Client: Which surface of the mRNA interferase MazF from Burkholderiaceae does this 81-residue minibinder cover?

The target is: MKDGIPDAGDVVRLHVGPSRGNEQDGYRAVLVISDIVMNDITGRFTGLPITSKIRGWETEVPITSLKRPGVALVDQLRSWSHVHRELAFRGETVTKEELDAAKYAIRAFLQL

The starting binder is: NLTIEEKIKILGLALPNALVDITIVLLADKEERKKLIPKLIEKMKKVVEELEKIVKNKELMKEFKEIVERMIRYLEKKYAQ

Folding the sequences together gives this model.
Amino acid sequence: MKDGIPDAGDVVRLHVGPSRGNEQDGYRAVLVISDIVMNDITGRFTGLPITSKIRGWETEVPITSLKRPGVALVDQLRSWSHVHRELAFRGETVTKEELDAAKYAIRAFLQL
Amino acid sequence: NLTIEEKIKILGLALPNALVDITIVLLADKEERKKLIPKLIEKMKKVVEELEKIVKNKELMKEFKEIVERMIRYLEKKYAQ
């Protein structure tokens, strides 16, 4: 991340609202897929949520370079604002191999 | 002040969808990207044309057009690579 702008391979954390009732607020980890140039132009980024709940589905891409192992969810590709939303960045970047695997899985899911 | 319809179309649909489309096209291999980028640019221009017919806020439309032009210039740079 440079000057607060996410780049491909960064893992950013988004504050999610409270769950049911007054249960604990949390952050969701997201693997950034779109490059910094597009992210700067648009004020947004496209990415994949990362979860520790591994089910072994073909739409899951292993992410093992982070403190806790998890999977990126190819079927949940979407965009978020990085200018109207507070992001937390802890210097986490996936390996080039992991980013390439995520990109390949997106291409396979969308039959590109 | 924007109407709710304008907010939904530009901020909720058009801009997010364009970024996702670009992300997907740039994931394709070099030969496939060269086929897809011109089609995406054409689609983006048509979206601007259609929104210009229904979006009344001239300042919002100008800002959106400027963003789309920057996105198109980036796509053209990628096409040449």
């Amino acid at each position: 991340m440079k000057d607060g702008i996410p780049d491909a391979g960064d893992v950013v954390r988004l504050h999610v609202g409270p769950s049911r009732g007054n249960e604990q607020d949390g952050y969701r980890a997201v693997l950034v897929i779109s490059d910094i140039v597009m992210n700067d132009i648009t004020g947004r980024f496209t990415g994949l949520p990362i979860t520790s709940k591994i089910r072994g589905w073909e739409t899951e891409v292993p992410i093992t370079s982070l403190k806790r192992p998890g999977v990126a969810l190819v079927d949940q590709l979407r965009s978020w604002s990085h200018v109207h939303r507070e992001l937390a960045f802890r210097g986490e970047t996936v390996t080039k191999e992991e980013l390439d695997a995520a990109k390949y899985a997106i291409r396979a899911f969308l039959q590109l | 002040n924007l109407t709710i319809e304008e907010k939904i179309k530009i901020l909720g649909l058009a801009l997010p969808n364009a970024l996702v489309d670009i992300t997907i096209v740039l994931l394709a291999d070099k030969e496939e990207r060269k086929k897809l980028i011109p089609k995406l640019i054409e689609k983006m221009k048509k979206v601007v044309e259609e929104l210009e017919k229904i979006v009344k806020n001239k300042e919002l439309m100008k800002e959106f057009k400027e963003i789309v032009e920057r996105m198109i210039r980036y796509l053209e740079k990628k096409y040449a690579q």

Consultant: A partly hydrophobic surface dotted with charges. The binder's first helix runs from the target's Arg44 past Thr46 to Ile106 and Arg107, while its third helix covers the target's Asp35, Met38 and Ile41. All structures and binding effects here are computed, not measured.

Client: Call the best design so far the parent. Are serine in place of Leu19, phenylalanine in place of Leu27 and glutamine in place of Arg70 neutral for binding?

Consultant: No, they are predicted to be very detrimental. The candidate has no reliable placement on the target. Leu19 lies against the target's Met38, Arg44 and Phe45, which a small serine may cover poorly, though all three substitutions alter contact residues.

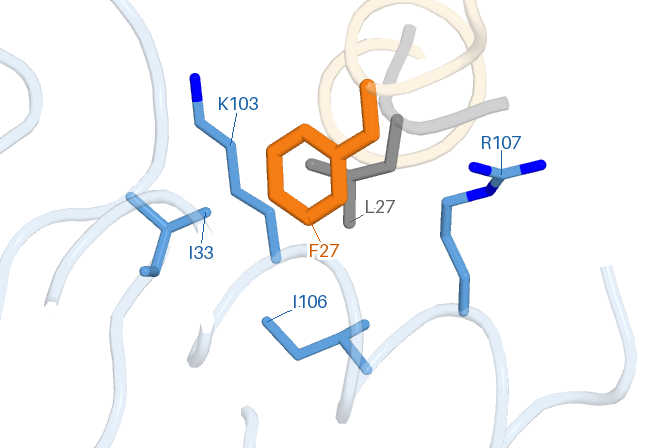
Phenylalanine (orange) in place of Leu27 (gray), with the target's Ile33, Lys103, Ile106 and Arg107 in blue. The close-ups each come from a single predicted structure, whose polar contacts are dashed; a bond that most other predictions lack is treated as absent in the text.

Client: Do phenylalanine in place of both Leu15 and Leu27, and lysine in place of Arg70, strengthen or weaken the complex?

Consultant: They greatly weaken the modelled complex, leaving its arrangement uncertain. Leu15 rests on the target's Thr42 and Arg44, and Leu27 on its Lys103, Ile106 and Arg107. Rigid rings may fit badly there despite being hydrophobic.

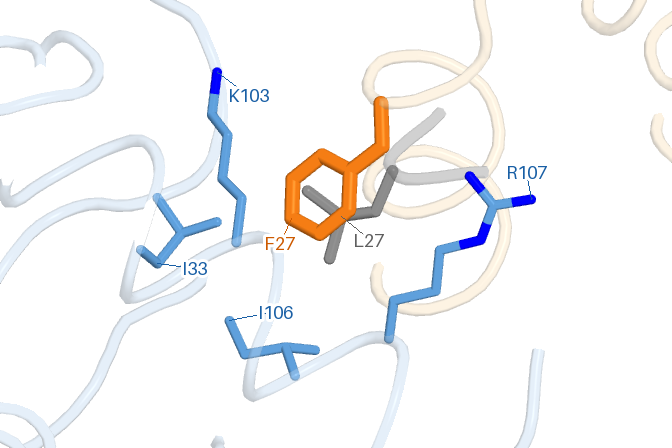
Phenylalanine in place of Leu27, beside the target's Lys103, Ile106 and Arg107.

Client: Where does a candidate with serine in place of Val20 and leucine in place of Ile67 stand?

Consultant: Far behind the parent in predicted binding, with no dependable pose. Val20 only grazes the target's Thr46 and Ser79, and Ile67 its Ile41, so the contacts don't explain so large a loss.

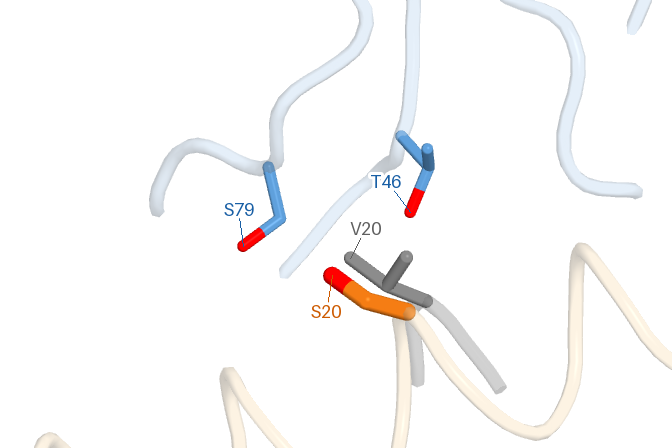
Serine in place of Val20, near the target's Thr46 and Ser79.

Client: Is it neutral to put alanine in place of Asp29 and tryptophan in place of Ile67?

Consultant: No, the computed penalty is large, and the binder's position becomes unclear. Alanine cannot keep the salt bridge from the binder's loop to the target's Arg107, and tryptophan may crowd the target's Ile41.

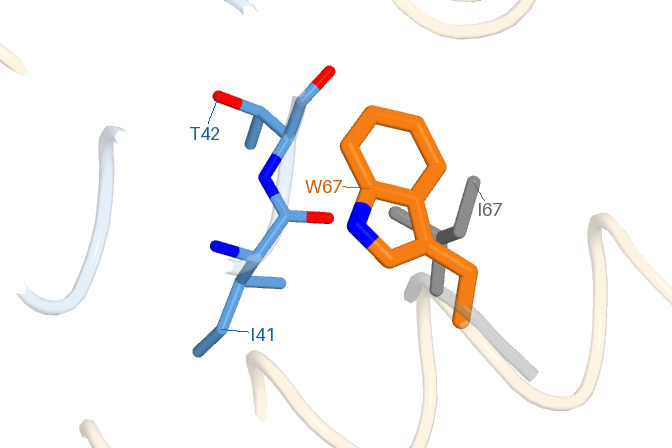
Tryptophan in place of Ile67, near the target's Ile41 and Thr42.

Client: Is the complex stronger or weaker with threonine in place of Val20 and leucine in place of Thr23?

Consultant: Much weaker, by prediction, with no trustworthy structure. Thr23 sits against the target's Ile33 and Ser34 and hydrogen-bonds to its Thr46. Leucine lacks that hydroxyl, although added polarity at position 20 could also matter.

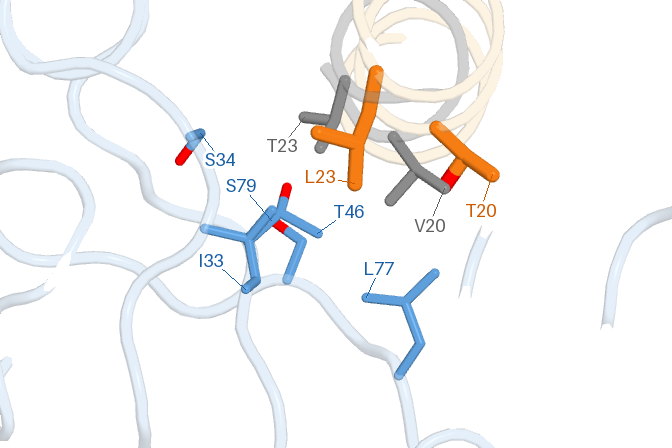
Leucine in place of Thr23 and threonine in place of Val20, by the target's Ile33, Thr46 and Ser79.

Client: Where do alanine in place of Leu19, lysine in place of Leu26 and isoleucine in place of Leu27 leave the candidate?

Consultant: Far behind the parent, according to predictions that cannot settle its placement. Leu26 only brushes the target's Asp35, so lost bulk at position 19 or altered branching at 27 seems a likelier cause.

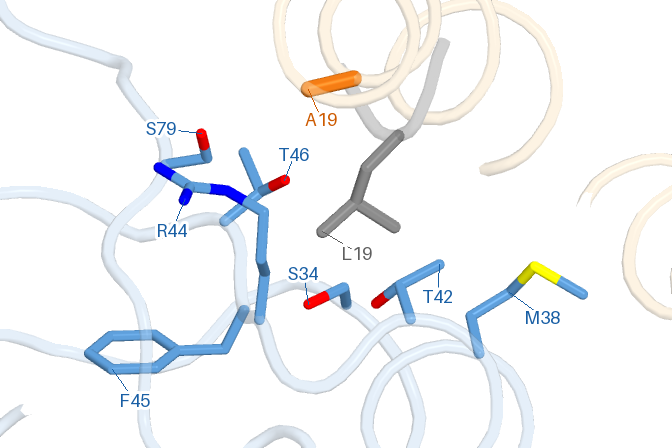
Alanine in place of Leu19, facing the target's Met38, Arg44 and Phe45.

Client: Are phenylalanine in place of Leu27 and tyrosine in place of Arg70 neutral?

Consultant: No, they are expected to be very harmful, and no convincing complex emerges. The ring at 27 may again fit poorly by the target's Ile106, but it has always come with a substitution of Arg70, which leans on the target's Ile41. Their effects cannot be separated.

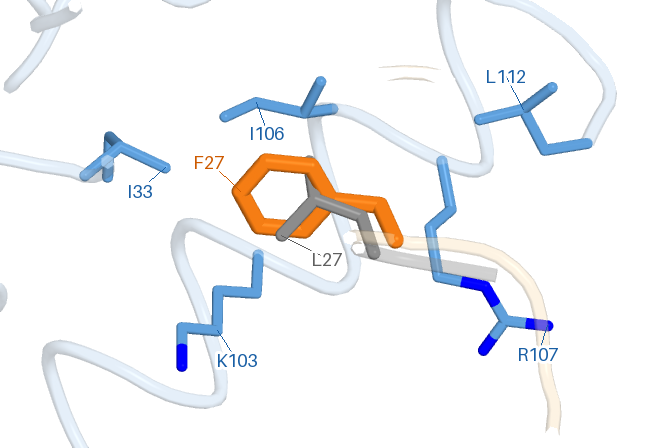
Phenylalanine in place of Leu27, among the target's Ile33, Ile106, Arg107 and Leu112.

Client: Does aspartate in place of both Leu19 and Asn57 strengthen or weaken the complex?

Consultant: It strengthens the predicted complex, and this candidate becomes the parent. Asp19 gives up leucine's packing against the target's Met38 and Phe45, but its carboxylate forms a salt bridge with Arg44 and a hydrogen bond to Ser79. Binder position 57, in a loop, makes no lasting contact either way.

Elsewhere, the binder's Val20 settles against the target's Arg78 and Ser79, and its Arg70 pairs with the target's Asp40, while its Leu15 and Pro16 lose their packing.

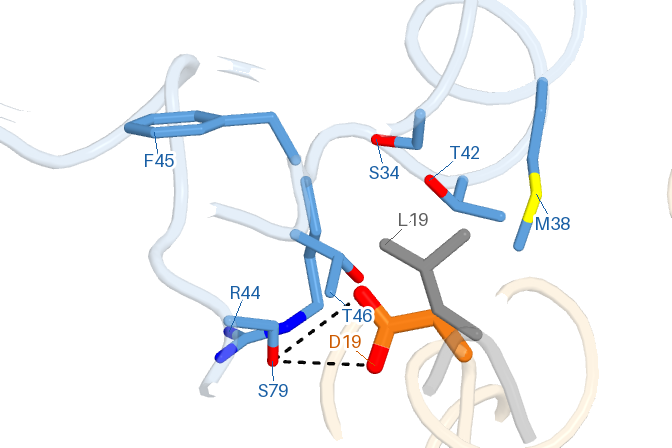
Aspartate in place of Leu19, with the target's Met38, Arg44 and Ser79.

Client: How does a candidate with leucine in place of Val20, isoleucine in place of Leu26 and tryptophan in place of Arg70 compare with this parent?

Consultant: It falls far behind in modelled binding and has no clear pose. Leucine may be too long where Val20 meets the target's Thr46, Arg78 and Ser79, and tryptophan cannot form the salt bridge to its Asp40.

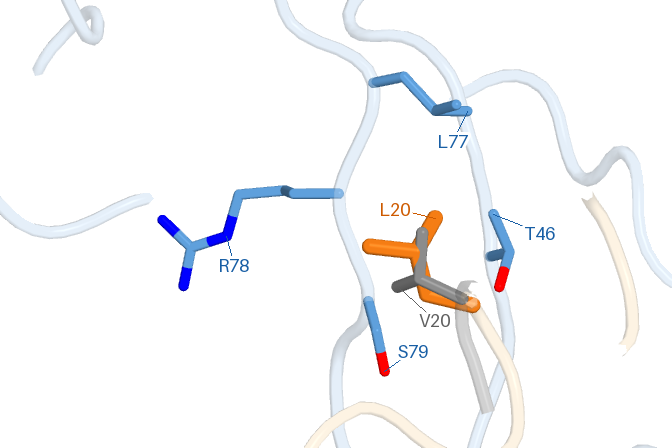
Leucine in place of Val20, beside the target's Thr46, Arg78 and Ser79.

Client: Is binding indifferent to isoleucine in place of Asp19, asparagine in place of Leu26 and leucine in place of Tyr74?

Consultant: No, predicted binding suffers badly, and the placement is unresolved. Asp19's carboxylate goes, as does a tyrosine that hydrogen-bonds to the target's Asp35 and covers its Val37, Met38 and Ile41. Either loss could matter.

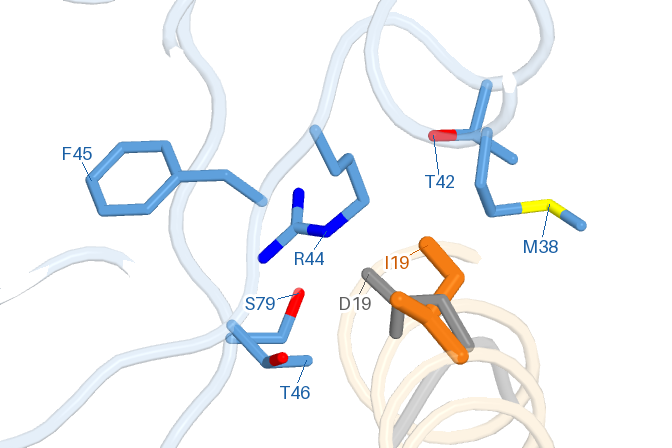
Isoleucine in place of Asp19, near the target's Arg44, Thr46 and Ser79.

Client: Do histidine in place of Glu5 and tryptophan in place of Thr23 tighten or loosen the complex?

Consultant: They are computed to loosen it severely, with no credible pose. Glu5 touches the target's His84, but the likelier trouble is a bulky ring where a small threonine hydrogen-bonds to the target's Thr46.

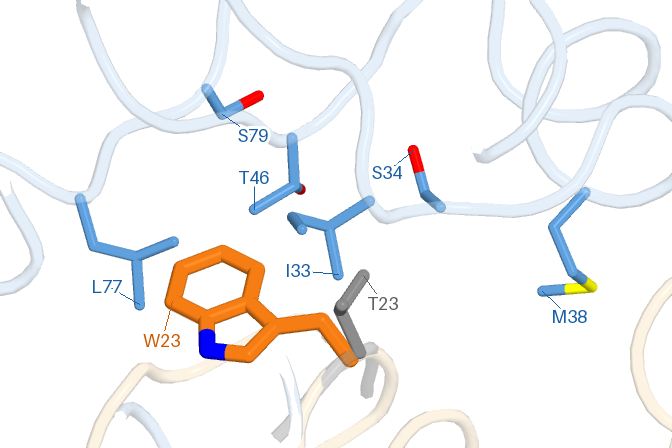
Tryptophan in place of Thr23, by the target's Ile33, Ser34 and Thr46.

Client: Where does the candidate stand with asparagine in place of Val20 and tyrosine in place of Ile22?

Consultant: Far behind the parent in expected binding, its position uncertain. Asparagine puts a polar amide into valine's packing site, and tyrosine may be too large where Ile22 meets the target's Met38.

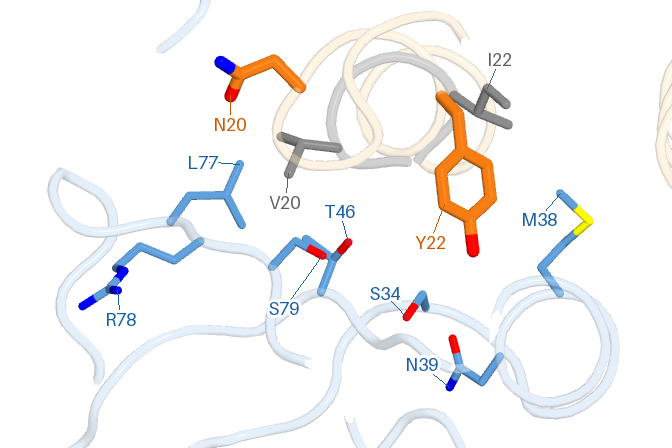
Asparagine in place of Val20 and tyrosine in place of Ile22, with the target's Met38, Arg78 and Ser79.

Client: Are leucine in place of Asp19 and glutamate in place of Lys62 neutral?

Consultant: Yes, about neutral in the prediction, so the parent stays. Leucine regains the target's Met38 and Phe45, and the binder's Leu15 and Pro16 pack again, perhaps offsetting the lost polar bonds and Val20 contacts. Position 62 has no steady partner. Aspartate alone therefore can't be credited with the earlier gain.

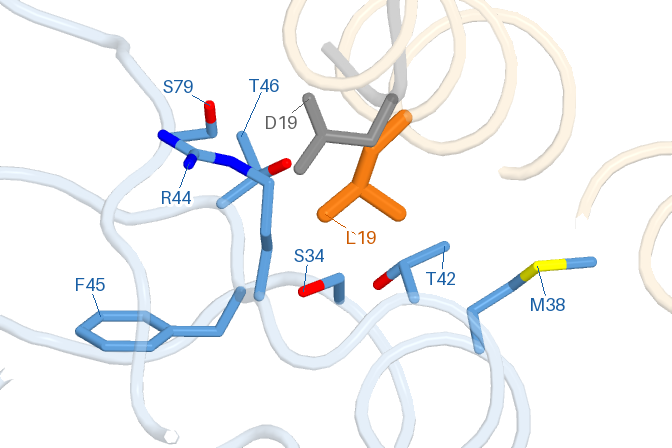
Leucine in place of Asp19, facing the target's Met38, Arg44 and Phe45.

Client: Do phenylalanine in place of Arg70 and glutamate in place of Lys78 strengthen or weaken the complex?

Consultant: They weaken it sharply in the prediction and are dropped. Phenylalanine still lies on the target's Ile41, but the binder loses Arg70's salt bridge to the target's Asp40 and Lys78's to its Asp35. This acidic patch may repel glutamate.

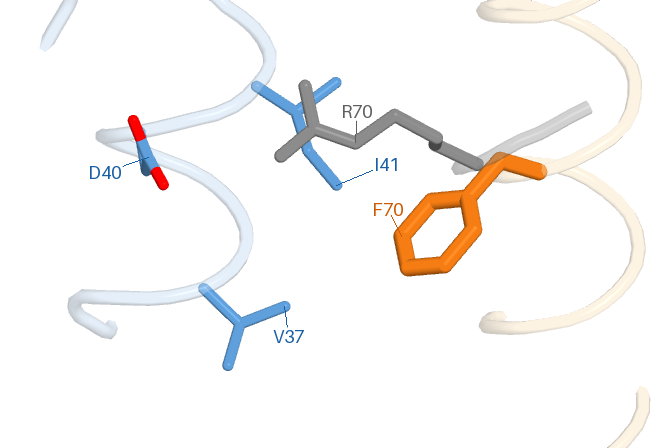
Phenylalanine in place of Arg70, near the target's Val37, Asp40 and Ile41.

Client: Where do glycine in place of Pro16, lysine in place of Glu59 and threonine in place of Ile67 put the candidate?

Consultant: Far ahead of the parent in modelled binding, and all three carry forward. Where proline has no lasting contact, Gly16 lightly touches the target's Arg44 and Ser79. Thr67 skims the target's Ile41, as isoleucine does, and also its Thr42, while position 59 makes no stable contact either way.

The binder's Asp19 now packs against the target's Ser79 and hydrogen-bonds to both backbone and side chain of its Thr46, while the salt bridges to the target's Arg44 and Asp40 disappear. Removing a rigid proline may let the first helix seat differently, but no candidate isolates that substitution.

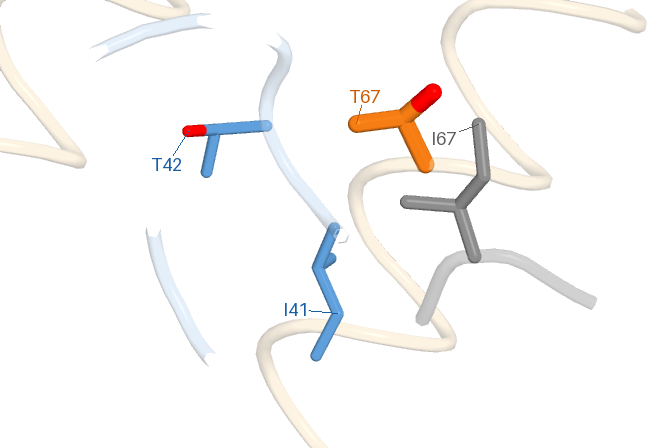
Threonine in place of Ile67, beside the target's Ile41 and Thr42.

Client: Are arginine in place of Ile8 and alanine in place of Ile22 neutral as far as binding goes?

Consultant: No, they are predicted to be beneficial, making a new parent. Position 8 has no steady contact, and alanine only grazes the target's Met38, where isoleucine packs. The binder's Leu15 gains the target's Arg44 and its Tyr74 the target's Asp35, while Leu27 loses a backbone hydrogen bond to the target's Arg107. These trades don't clearly explain the gain.

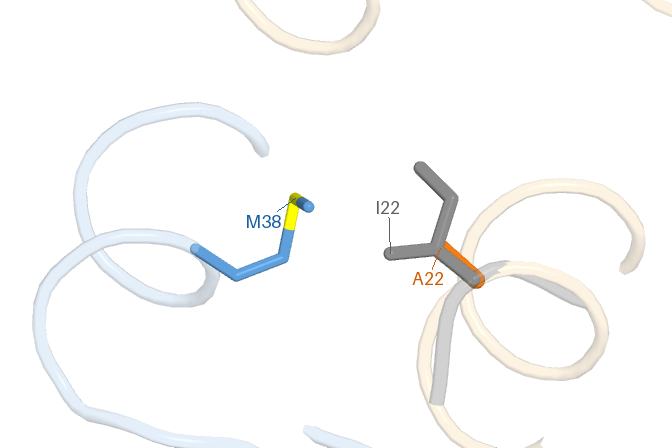
Alanine in place of Ile22, next to the target's Met38.

Client: Do isoleucine in place of Val20 and leucine in place of Thr23 strengthen or weaken the complex?

Consultant: They are predicted to weaken it greatly, leaving no reliable pose. Both add bulk, and leucine cannot hydrogen-bond to the target's Thr46.

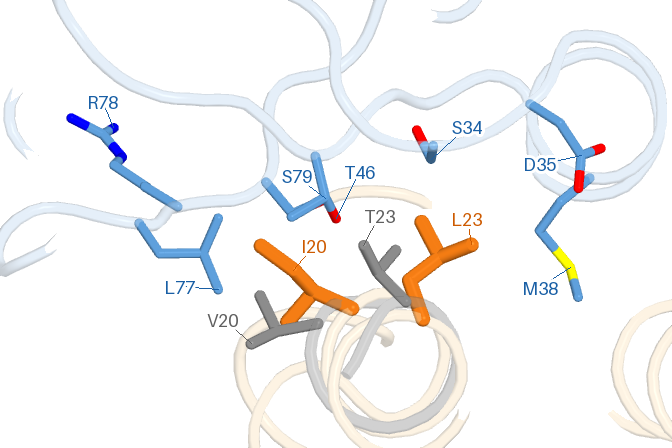
Leucine in place of Thr23 and isoleucine in place of Val20, by the target's Thr46, Arg78 and Ser79.

Client: Where does a candidate with leucine in place of Thr23 and glutamate in place of Leu27 stand?

Consultant: Behind the parent in computed binding. Leu23 keeps threonine's packing and reaches the target's Leu77, but loses the hydrogen bond. Glu27 forms a salt bridge with the target's Lys103 yet leaves its Ile33, Ile106 and Arg107, apparently a poor exchange.

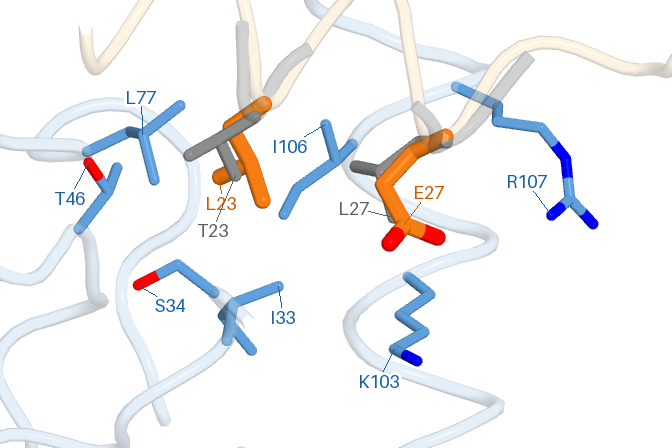
Leucine in place of Thr23 and glutamate in place of Leu27, with the target's Thr46, Leu77 and Lys103.

Client: Which design is best overall?

Consultant: The current parent, predicted to bind far better than the start. It carries Arg8, Gly16, Asp19, Ala22, Asp57, Lys59 and Thr67: NLTIEEKRKILGLALGNADVDATIVLLADKEERKKLIPKLIEKMKKVVEELEKIVKDKKLMKEFKETVERMIRYLEKKYAQ

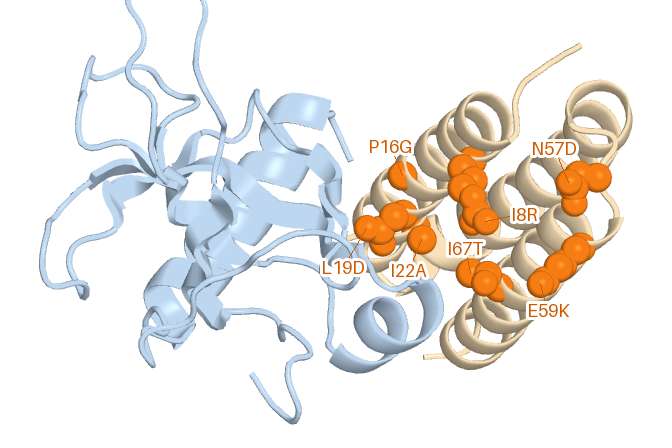
The final complex, target pale blue and binder pale orange, with side chains that differ from the start as orange spheres.

Client: What does this target want from a binder?

Consultant: The predictions favor short polar side chains flanked by aliphatic ones on the first helix. Asp19 and Thr23 hydrogen-bond to the target's Thr46, although leucine at 19 fares similarly in an earlier parent. Leu15 covers the target's Arg44, compact Val20 its Arg78 and Ser79, Ile24 its Leu77 and Leu110, and Leu27 the patch around its Ile106.

On the third helix, they favor Met71 and Tyr74 over the target's Met38, with the tyrosine hydrogen-bonding to its Asp35, and positive residues at binder positions 70 and 78. They argue against larger or polar residues at 20, bulky hydrophobes at 23 and replacing Leu27, though each warning rests on combined substitutions.